# Side-chain chemistry at a nanobody interface with a BTB domain

The site considered here, on a BTB domain-containing protein from Endopterygota, poses a mixed chemical problem. Its helices and loops present aliphatic and aromatic side chains alongside carboxylates, hydroxyls and backbone amides, so a binder must cover nonpolar surface while compensating any polar group it removes from water. All structures and binding effects below are computed estimates, and none has been tested experimentally.

Target sequence: MSSQHYCLRWNNYQDNMTSVFHELLQTEAFVDVTLACNDVSLKAHKVVLSACSSYFQKLLMENPCKHPTIIMPQDVCFGDLKFIIDFVYKGEIDVSQAELELSGPE

Starting nanobody sequence: QVQLVESGGGLVQPGGSLRLSCAASGFTSNRYIINWYRQVPGQGLEWVTSILLFFTPQYADSVKGRFTVSRDNPKSTVSLQMNSLKPEDTGVYYCMALNLGPRPSYHWGQGTQVTVSS

Predicted structure:
Amino acid sequence: MSSQHYCLRWNNYQDNMTSVFHELLQTEAFVDVTLACNDVSLKAHKVVLSACSSYFQKLLMENPCKHPTIIMPQDVCFGDLKFIIDFVYKGEIDVSQAELELSGPE
Amino acid sequence: QVQLVESGGGLVQPGGSLRLSCAASGFTSNRYIINWYRQVPGQGLEWVTSILLFFTPQYADSVKGRFTVSRDNPKSTVSLQMNSLKPEDTGVYYCMALNLGPRPSYHWGQGTQVTVSS
Repeated sequence: MSSQHYCLRWNNYQDNMTSVFHELLQTEAFVDVTLACNDVSLKAHKVVLSACSSYFQKLLMENPCKHPTIIMPQDVCFGDLKFIIDFVYKGEIDVSQAELELSGPE
Repeated sequence: QVQLVESGGGLVQPGGSLRLSCAASGFTSNRYIINWYRQVPGQGLEWVTSILLFFTPQYADSVKGRFTVSRDNPKSTVSLQMNSLKPEDTGVYYCMALNLGPRPSYHWGQGTQVTVSS
């Protein structure tokens, strides 16, 4: 037996990665892209936006700049952008059982 | 006031296609994720797909490759293209808008019936 190969698996790897990326967003650590809304902006990570959006992936790959600024459409205000990006980094939303009940006749 | 109205449901043979629409009105922001859910007879509510501005849509494993969700921003509509339909896709399809703000809120449409049978 000349050699053996081992594969170590980190339990909860995806949850840990998601949590860490969300923290890096909040602290603006390692940010490399700016999303601008009118006179305010939000800094984020190219790799996260590209993983979650083929639109951003294509845009960022076609414009290789160290820290690009992406101008958001005029009807996207900073408040909306902030909540959208926060949700995207978390990858989930917590919905109570009451919110899952149907409101229609059924 | 946020309102959602689904349309496009009907009867279709297995292997057929339908296109559902969710007409949304009364939105005062762009921070809504639009979802499709379905109520299958004898089962609970099942998530089908979600769409969020600028981001890649997400699909349940049971519909991946067969269903495509899309957004028509000028018309404030979200469409669900359903191809290769199966009898197990039968149910009432609801759209739901979830506000991603600090206090999430949601709004349901009244639903549209989809029946897949020979």

Numbering runs sequentially along each chain and follows no antibody scheme. Each step makes one replacement in the current lead, the best design up to that point.

## CDR1 and CDR2 against the target helices

L52F on the binder sends predicted binding far below that of the starting design. Leu52, in CDR2, rests against target Ile84 and Phe87, whereas the variant cannot be placed reliably on the target. A rigid ring may not fit where the branched leucine does, and Leu52 stays.

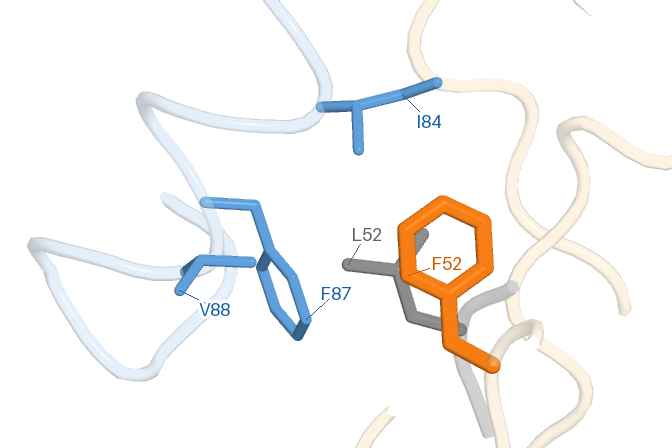
L52F near target Ile84, Phe87 and Val88, with the old side chain in gray, the new one in orange and target residues in blue. The close-ups each come from a single predicted structure, whose polar contacts are dashed; the discussion ignores those that don't recur across predictions.

In the R31K variant, the binder's modelled hold on the target is weaker. Arg31 of CDR1 forms a salt bridge with target Asp80 and lies against Phe83; lysine yields no dependable binding geometry. Since the charge is conserved, the reach and flat guanidinium group of arginine probably matter, and it is retained.

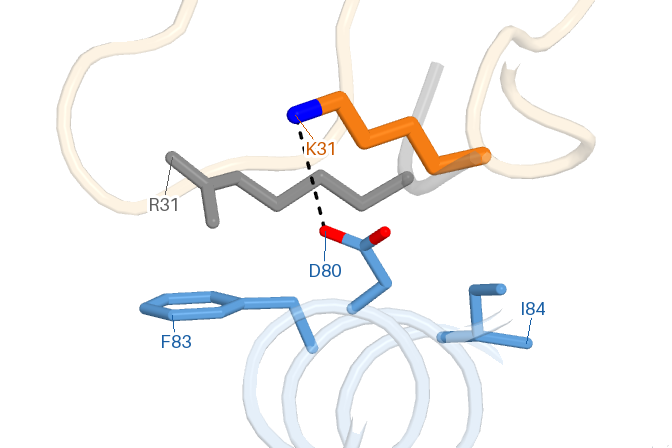
R31K beside target Asp80, Phe83 and Ile84.

Computed assessment of F54R against the target places it far below the current lead. Phe54 of CDR2 nestles among target Tyr55, Phe56, Met72, Pro73 and Val76, while its backbone hydrogen-bonds to Ser53. The arginine variant has no well-defined placement, plausibly because burying a charge among these largely nonpolar residues is costly.

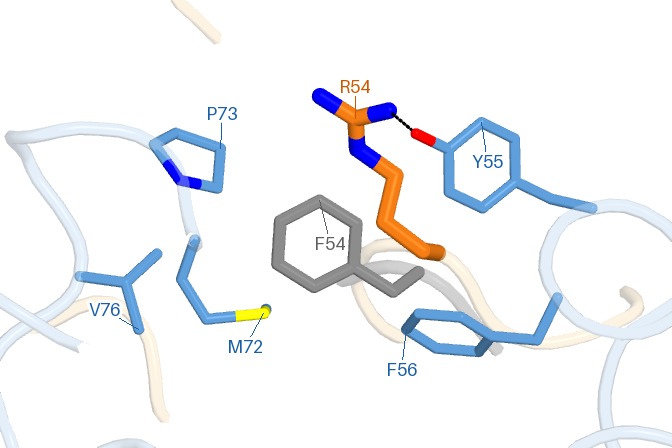
F54R among target Tyr55, Phe56, Met72, Pro73 and Val76.

Incorporating F54N is expected to reduce affinity sharply. Again no trustworthy complex emerges, although asparagine is neutral and small. Together, the two replacements suggest that losing the broad nonpolar ring is damaging in itself, and the lead keeps Phe54.

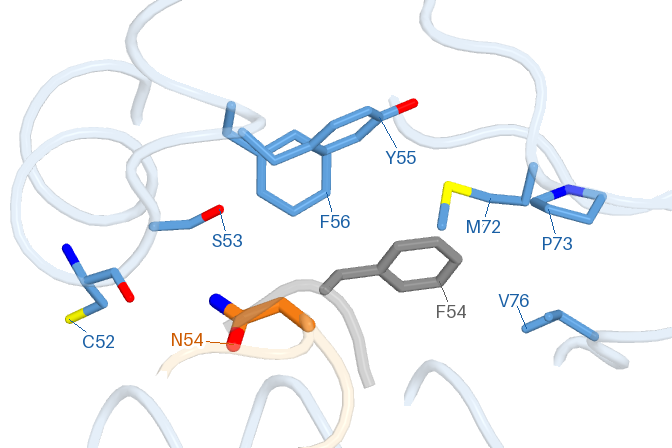
F54N, overlaid on the earlier design's pose, with target Ser53, Tyr55, Phe56, Met72, Pro73 and Val76.

## CDR3 beside target Phe83

With P102W in place, predicted binding falls. Pro102 of CDR3 leans on target Phe83, as does the tryptophan, and binder Trp108 even gains contact with target Gly104. The contacts do not explain the decline.

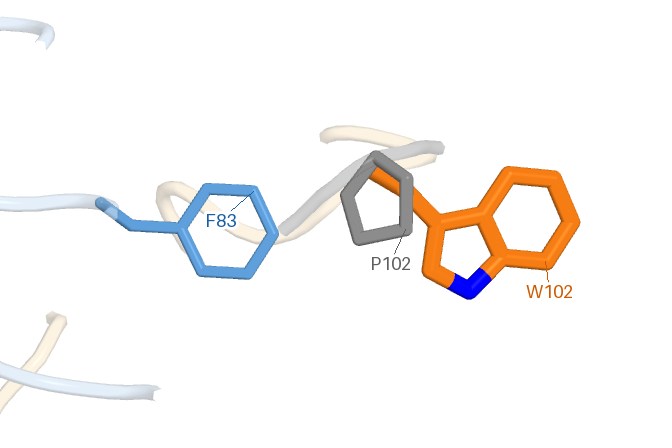
P102W next to target Phe83.

P102R on the binder leaves predicted binding about flat against the current lead. Arginine also meets target Phe83, while binder Tyr106 and Trp108 pick up target Ser103 and Gly104, respectively. Proline thus seems dispensable, and a flexible chain may be easier to accommodate than a bulky indole. Without a clear gain, Pro102 remains.

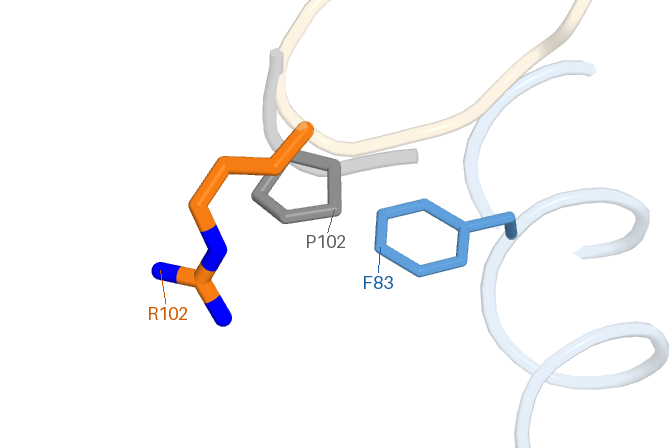
P102R next to target Phe83.

In the G101Y variant, the binder's computed hold is far weaker. Gly101 only grazes target Phe83, yet tyrosine leaves the complex without a reliable arrangement. The loop may need the small size of glycine or its unusual backbone freedom, and the lead is unchanged.

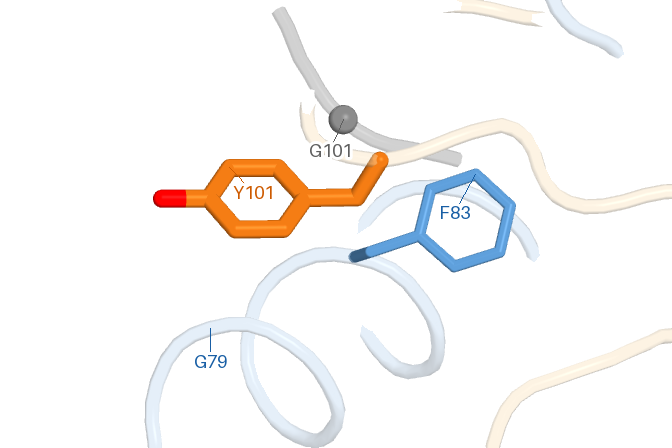
G101Y near target Gly79 and Phe83.

## The target backbone around Cys52 and the patch at Val95

Modelling of T56N against the target places it above the current lead. Thr56 of CDR2 hydrogen-bonds to the backbone of target Cys52 and Ser54. Asparagine preserves the main-chain pairing with Cys52 and the bond to the Ser54 backbone; it gives up the other bond to Cys52, but reaches the Ser54 side chain and lies against Ser53. Its longer amide, both donor and acceptor, seems better matched to this polar edge. T56N is carried forward.

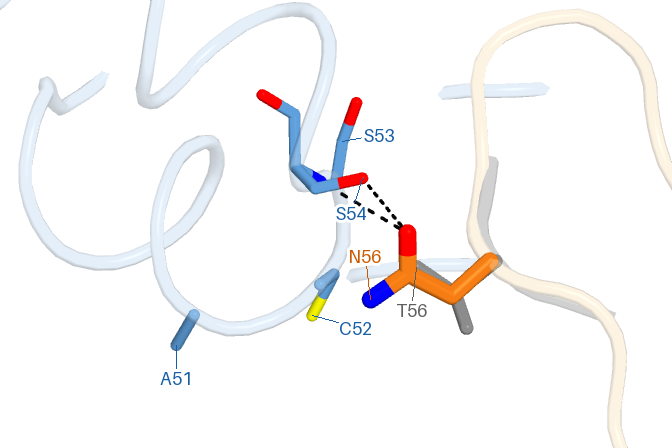
T56N along target Ala51, Cys52, Ser53 and Ser54.

Incorporating L98M is predicted to reduce affinity. In the current lead, Leu98 of CDR3 just brushes target Ile93 and Val95, and methionine finds no lasting contact. Elsewhere, binder Leu52 loses target Phe87, and binder Asn30 trades its hydrogen bonds to target Asp80 and the Asp75 backbone for other interactions with Asp75. Leu98, which is kept, may therefore help to position the neighbouring loops.

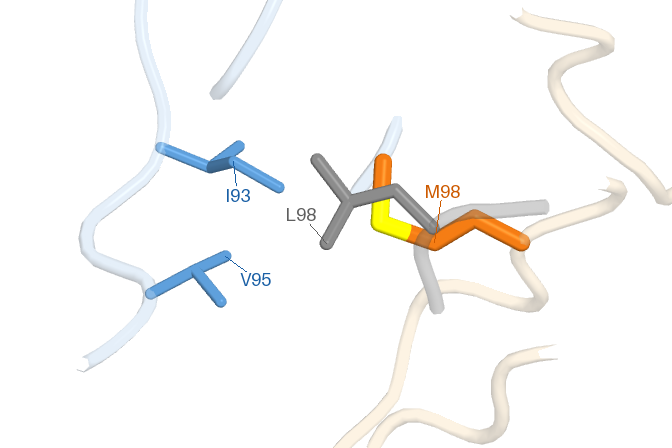
L98M near target Ile93 and Val95.

With N56K in place, modelled binding falls steeply. Lysine keeps the main-chain pairing with target Cys52 and bonds to the backbone of Ala51, but the hydrogen bonds to Ser54 disappear. Both threonine and asparagine engage that serine, so its loss is a likely cause, perhaps compounded by the new charge. Asn56 stays.

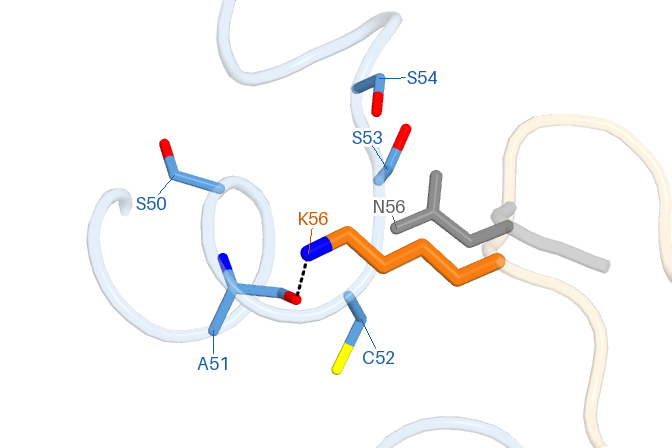
N56K along the target segment from Ser50 to Ser54.

## The nonpolar face around target Ile84 and its flank

L100Y on the binder takes predicted binding far below the current lead. Leu100 of CDR3 touches target Ile84, Phe87 and Ile93. Tyrosine retains Ile93 but exchanges the others for Phe83, and a new hydrogen bond from binder Trp108 to target Ser103 does not compensate. The ring apparently cannot sit where leucine does.

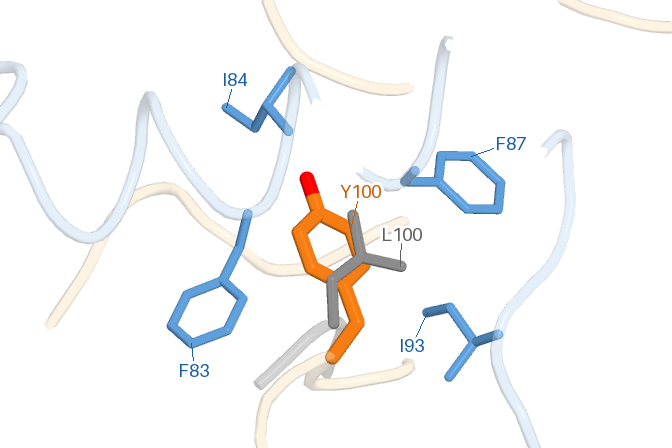
L100Y with target Phe83, Ile84, Phe87 and Ile93.

In the Y106E variant, the binder's expected hold is essentially unchanged. Tyr106 of CDR3 lies against target Val95, Leu100 and Leu102 in the current lead, whereas glutamate merely skims target Glu99 and Ser103. These flanking contacts seem to add little net stability, although the lead retains tyrosine.

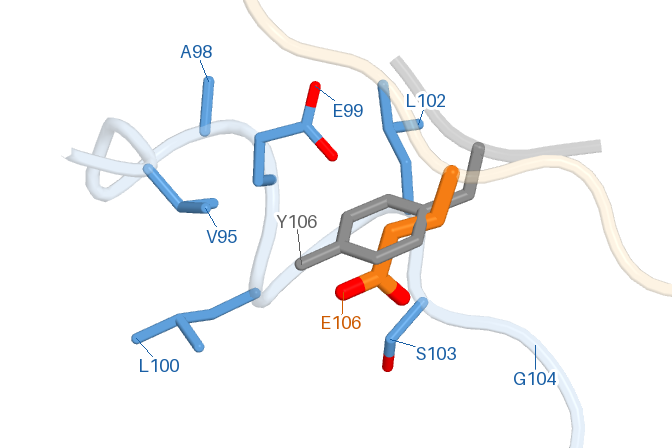
Y106E near target Val95, Glu99, Leu100, Leu102 and Ser103.

Computed assessment of F55Y places it far below the current lead. Phe55 of CDR2 is enclosed by target Leu49, Cys52, Ser53, Phe56, Ile84, Ile85 and Val88; tyrosine reaches only Cys52, Phe87 and Val88. Binder Leu53 gains target Ile84, but binder Phe54, Leu100 and Tyr106 lose target Val76, Ile84 and Val95, respectively. The pocket probably offers the added hydroxyl neither room nor a partner, and Phe55 is kept.

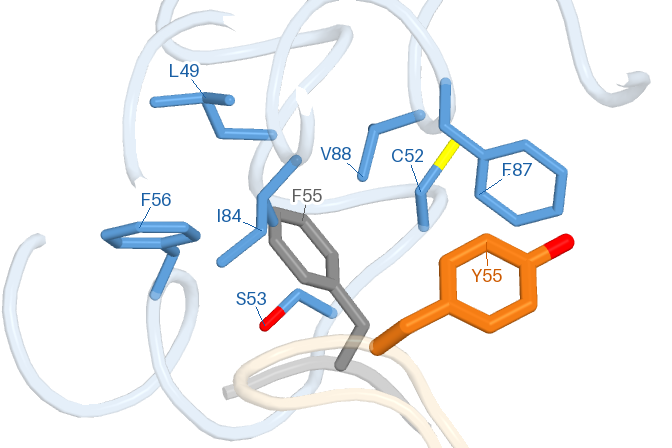
F55Y among target Leu49, Cys52, Ser53, Phe56, Ile84, Phe87 and Val88.

Incorporating L100N is expected to lower affinity. Asparagine touches only target Phe83, in place of Ile84, Phe87 and Ile93. The wider interface also shifts: among other changes, binder Ile33 and Leu98 move onto target Phe83 as binder Pro102 leaves it, and binder Asn30 loses its bond to target Asp80. Taken with the tyrosine result, this suggests a need for a medium-sized aliphatic side chain, and leucine remains.

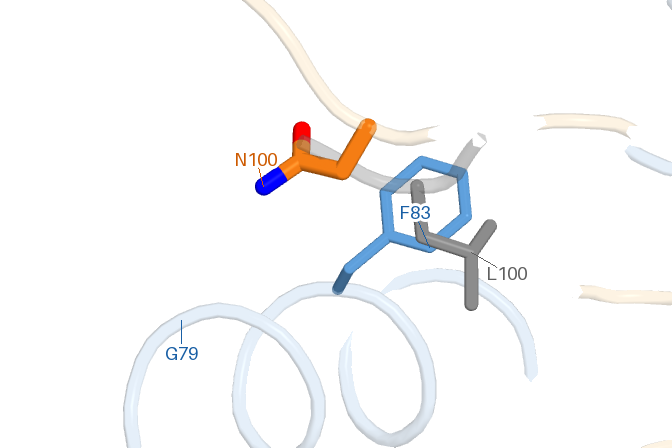
L100N, with the old binder overlaid on the new pose, near target Gly79 and Phe83.

## CDR1 at target Phe87 and the neighbouring CDR3 loop

With I33L in place, predicted binding rises. Both isomers rest on target Phe87 from CDR1, and the only other difference is that binder Leu100 loses target Ile84, so the contacts do not account for the gain. Moving the branch point away from the backbone may ease the fit against the ring. I33L joins T56N in the current lead.

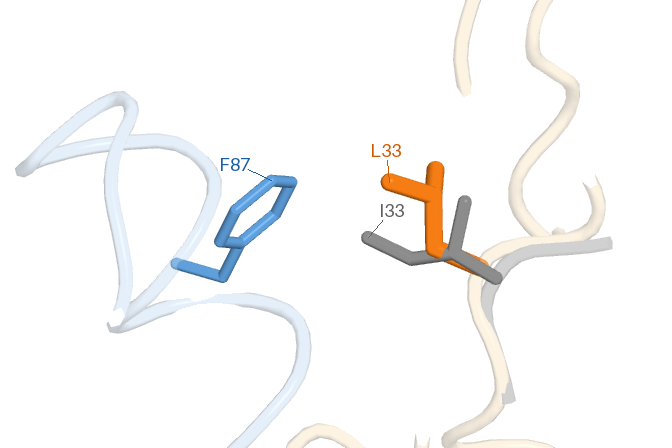
I33L beside target Phe87.

N99E on the binder brings predicted binding up relative to the current lead. Asn99 of CDR3 scarcely reaches target Ile93, and glutamate has no persistent target partner. However, binder Arg31 now meets target Ile84, and binder Leu100 settles against target Phe83 and Ile84. The benefit is presumably indirect, perhaps through the conformation of the loop. N99E is carried forward.

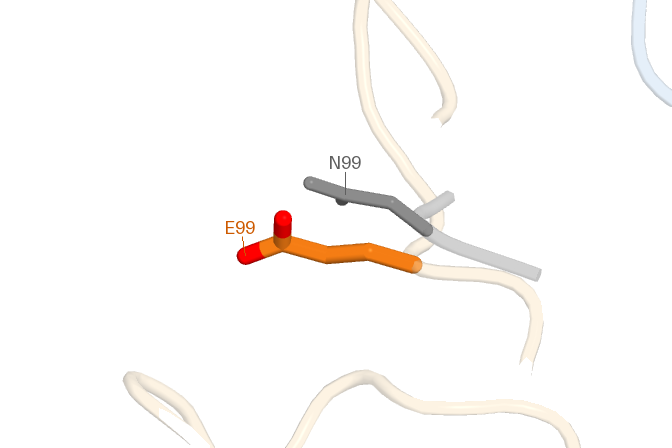
N99E on the binder, with no target residue near enough to be drawn.

In the G101I variant, the binder's modelled hold is much weaker. Gly101 makes only glancing contact with target Phe83 and Ile93, and the isoleucine variant cannot be positioned with confidence. An aliphatic side chain fares as poorly as the aromatic one, which supports the inference that the loop needs compactness or flexibility here. Glycine is retained.

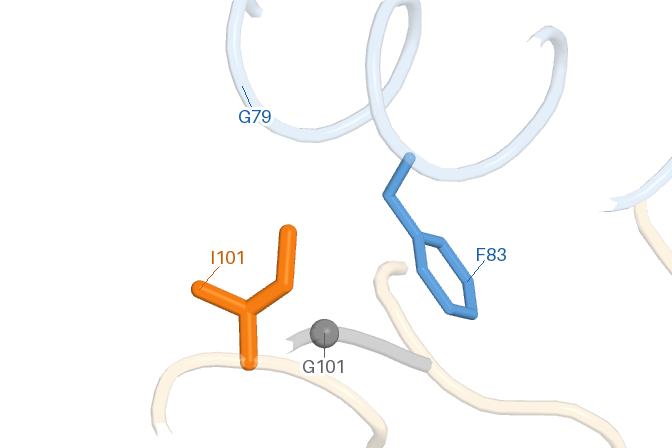
G101I near target Gly79 and Phe83.

## The assembled interface

The best design overall is I33L/T56N/N99E. It is predicted to bind far better than the starting nanobody, and its interface is modelled with confidence.

Its sequence: QVQLVESGGGLVQPGGSLRLSCAASGFTSNRYLINWYRQVPGQGLEWVTSILLFFNPQYADSVKGRFTVSRDNPKSTVSLQMNSLKPEDTGVYYCMALELGPRPSYHWGQGTQVTVSS

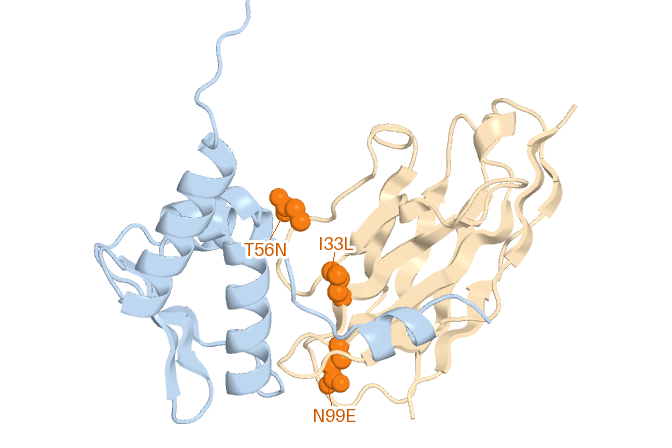
The whole final complex, with the target in pale blue, the binder in pale orange and the I33L/T56N/N99E side chains as orange spheres.

The predictions favour a binder built around closely fitted nonpolar side chains. In CDR2, Phe54 covers the target patch that includes Tyr55, Met72 and Val76, and Phe55 fills the pocket lined by target Leu49, Phe56 and Ile85. Leucines at binder positions 33, 52 and 100 suit the helical face that carries target Ile84 and Phe87. At the polar margins, the models prefer binder Arg31 opposite target Asp80, and binder Asn56 hydrogen-bonded to target Cys52 and Ser54.

Within CDR3, they also favour Leu98, Glu99 and Gly101, although these make little or no direct contact. Binder position 106 tolerates glutamate, and position 102 accepts arginine but is less suited to tryptophan. The changes to avoid, on this computed evidence, are polar or charged groups at binder positions 54 and 55, aromatic rings at 52 and 100, asparagine at 100, methionine at 98, lysine at 31 or 56, and bulk at 101.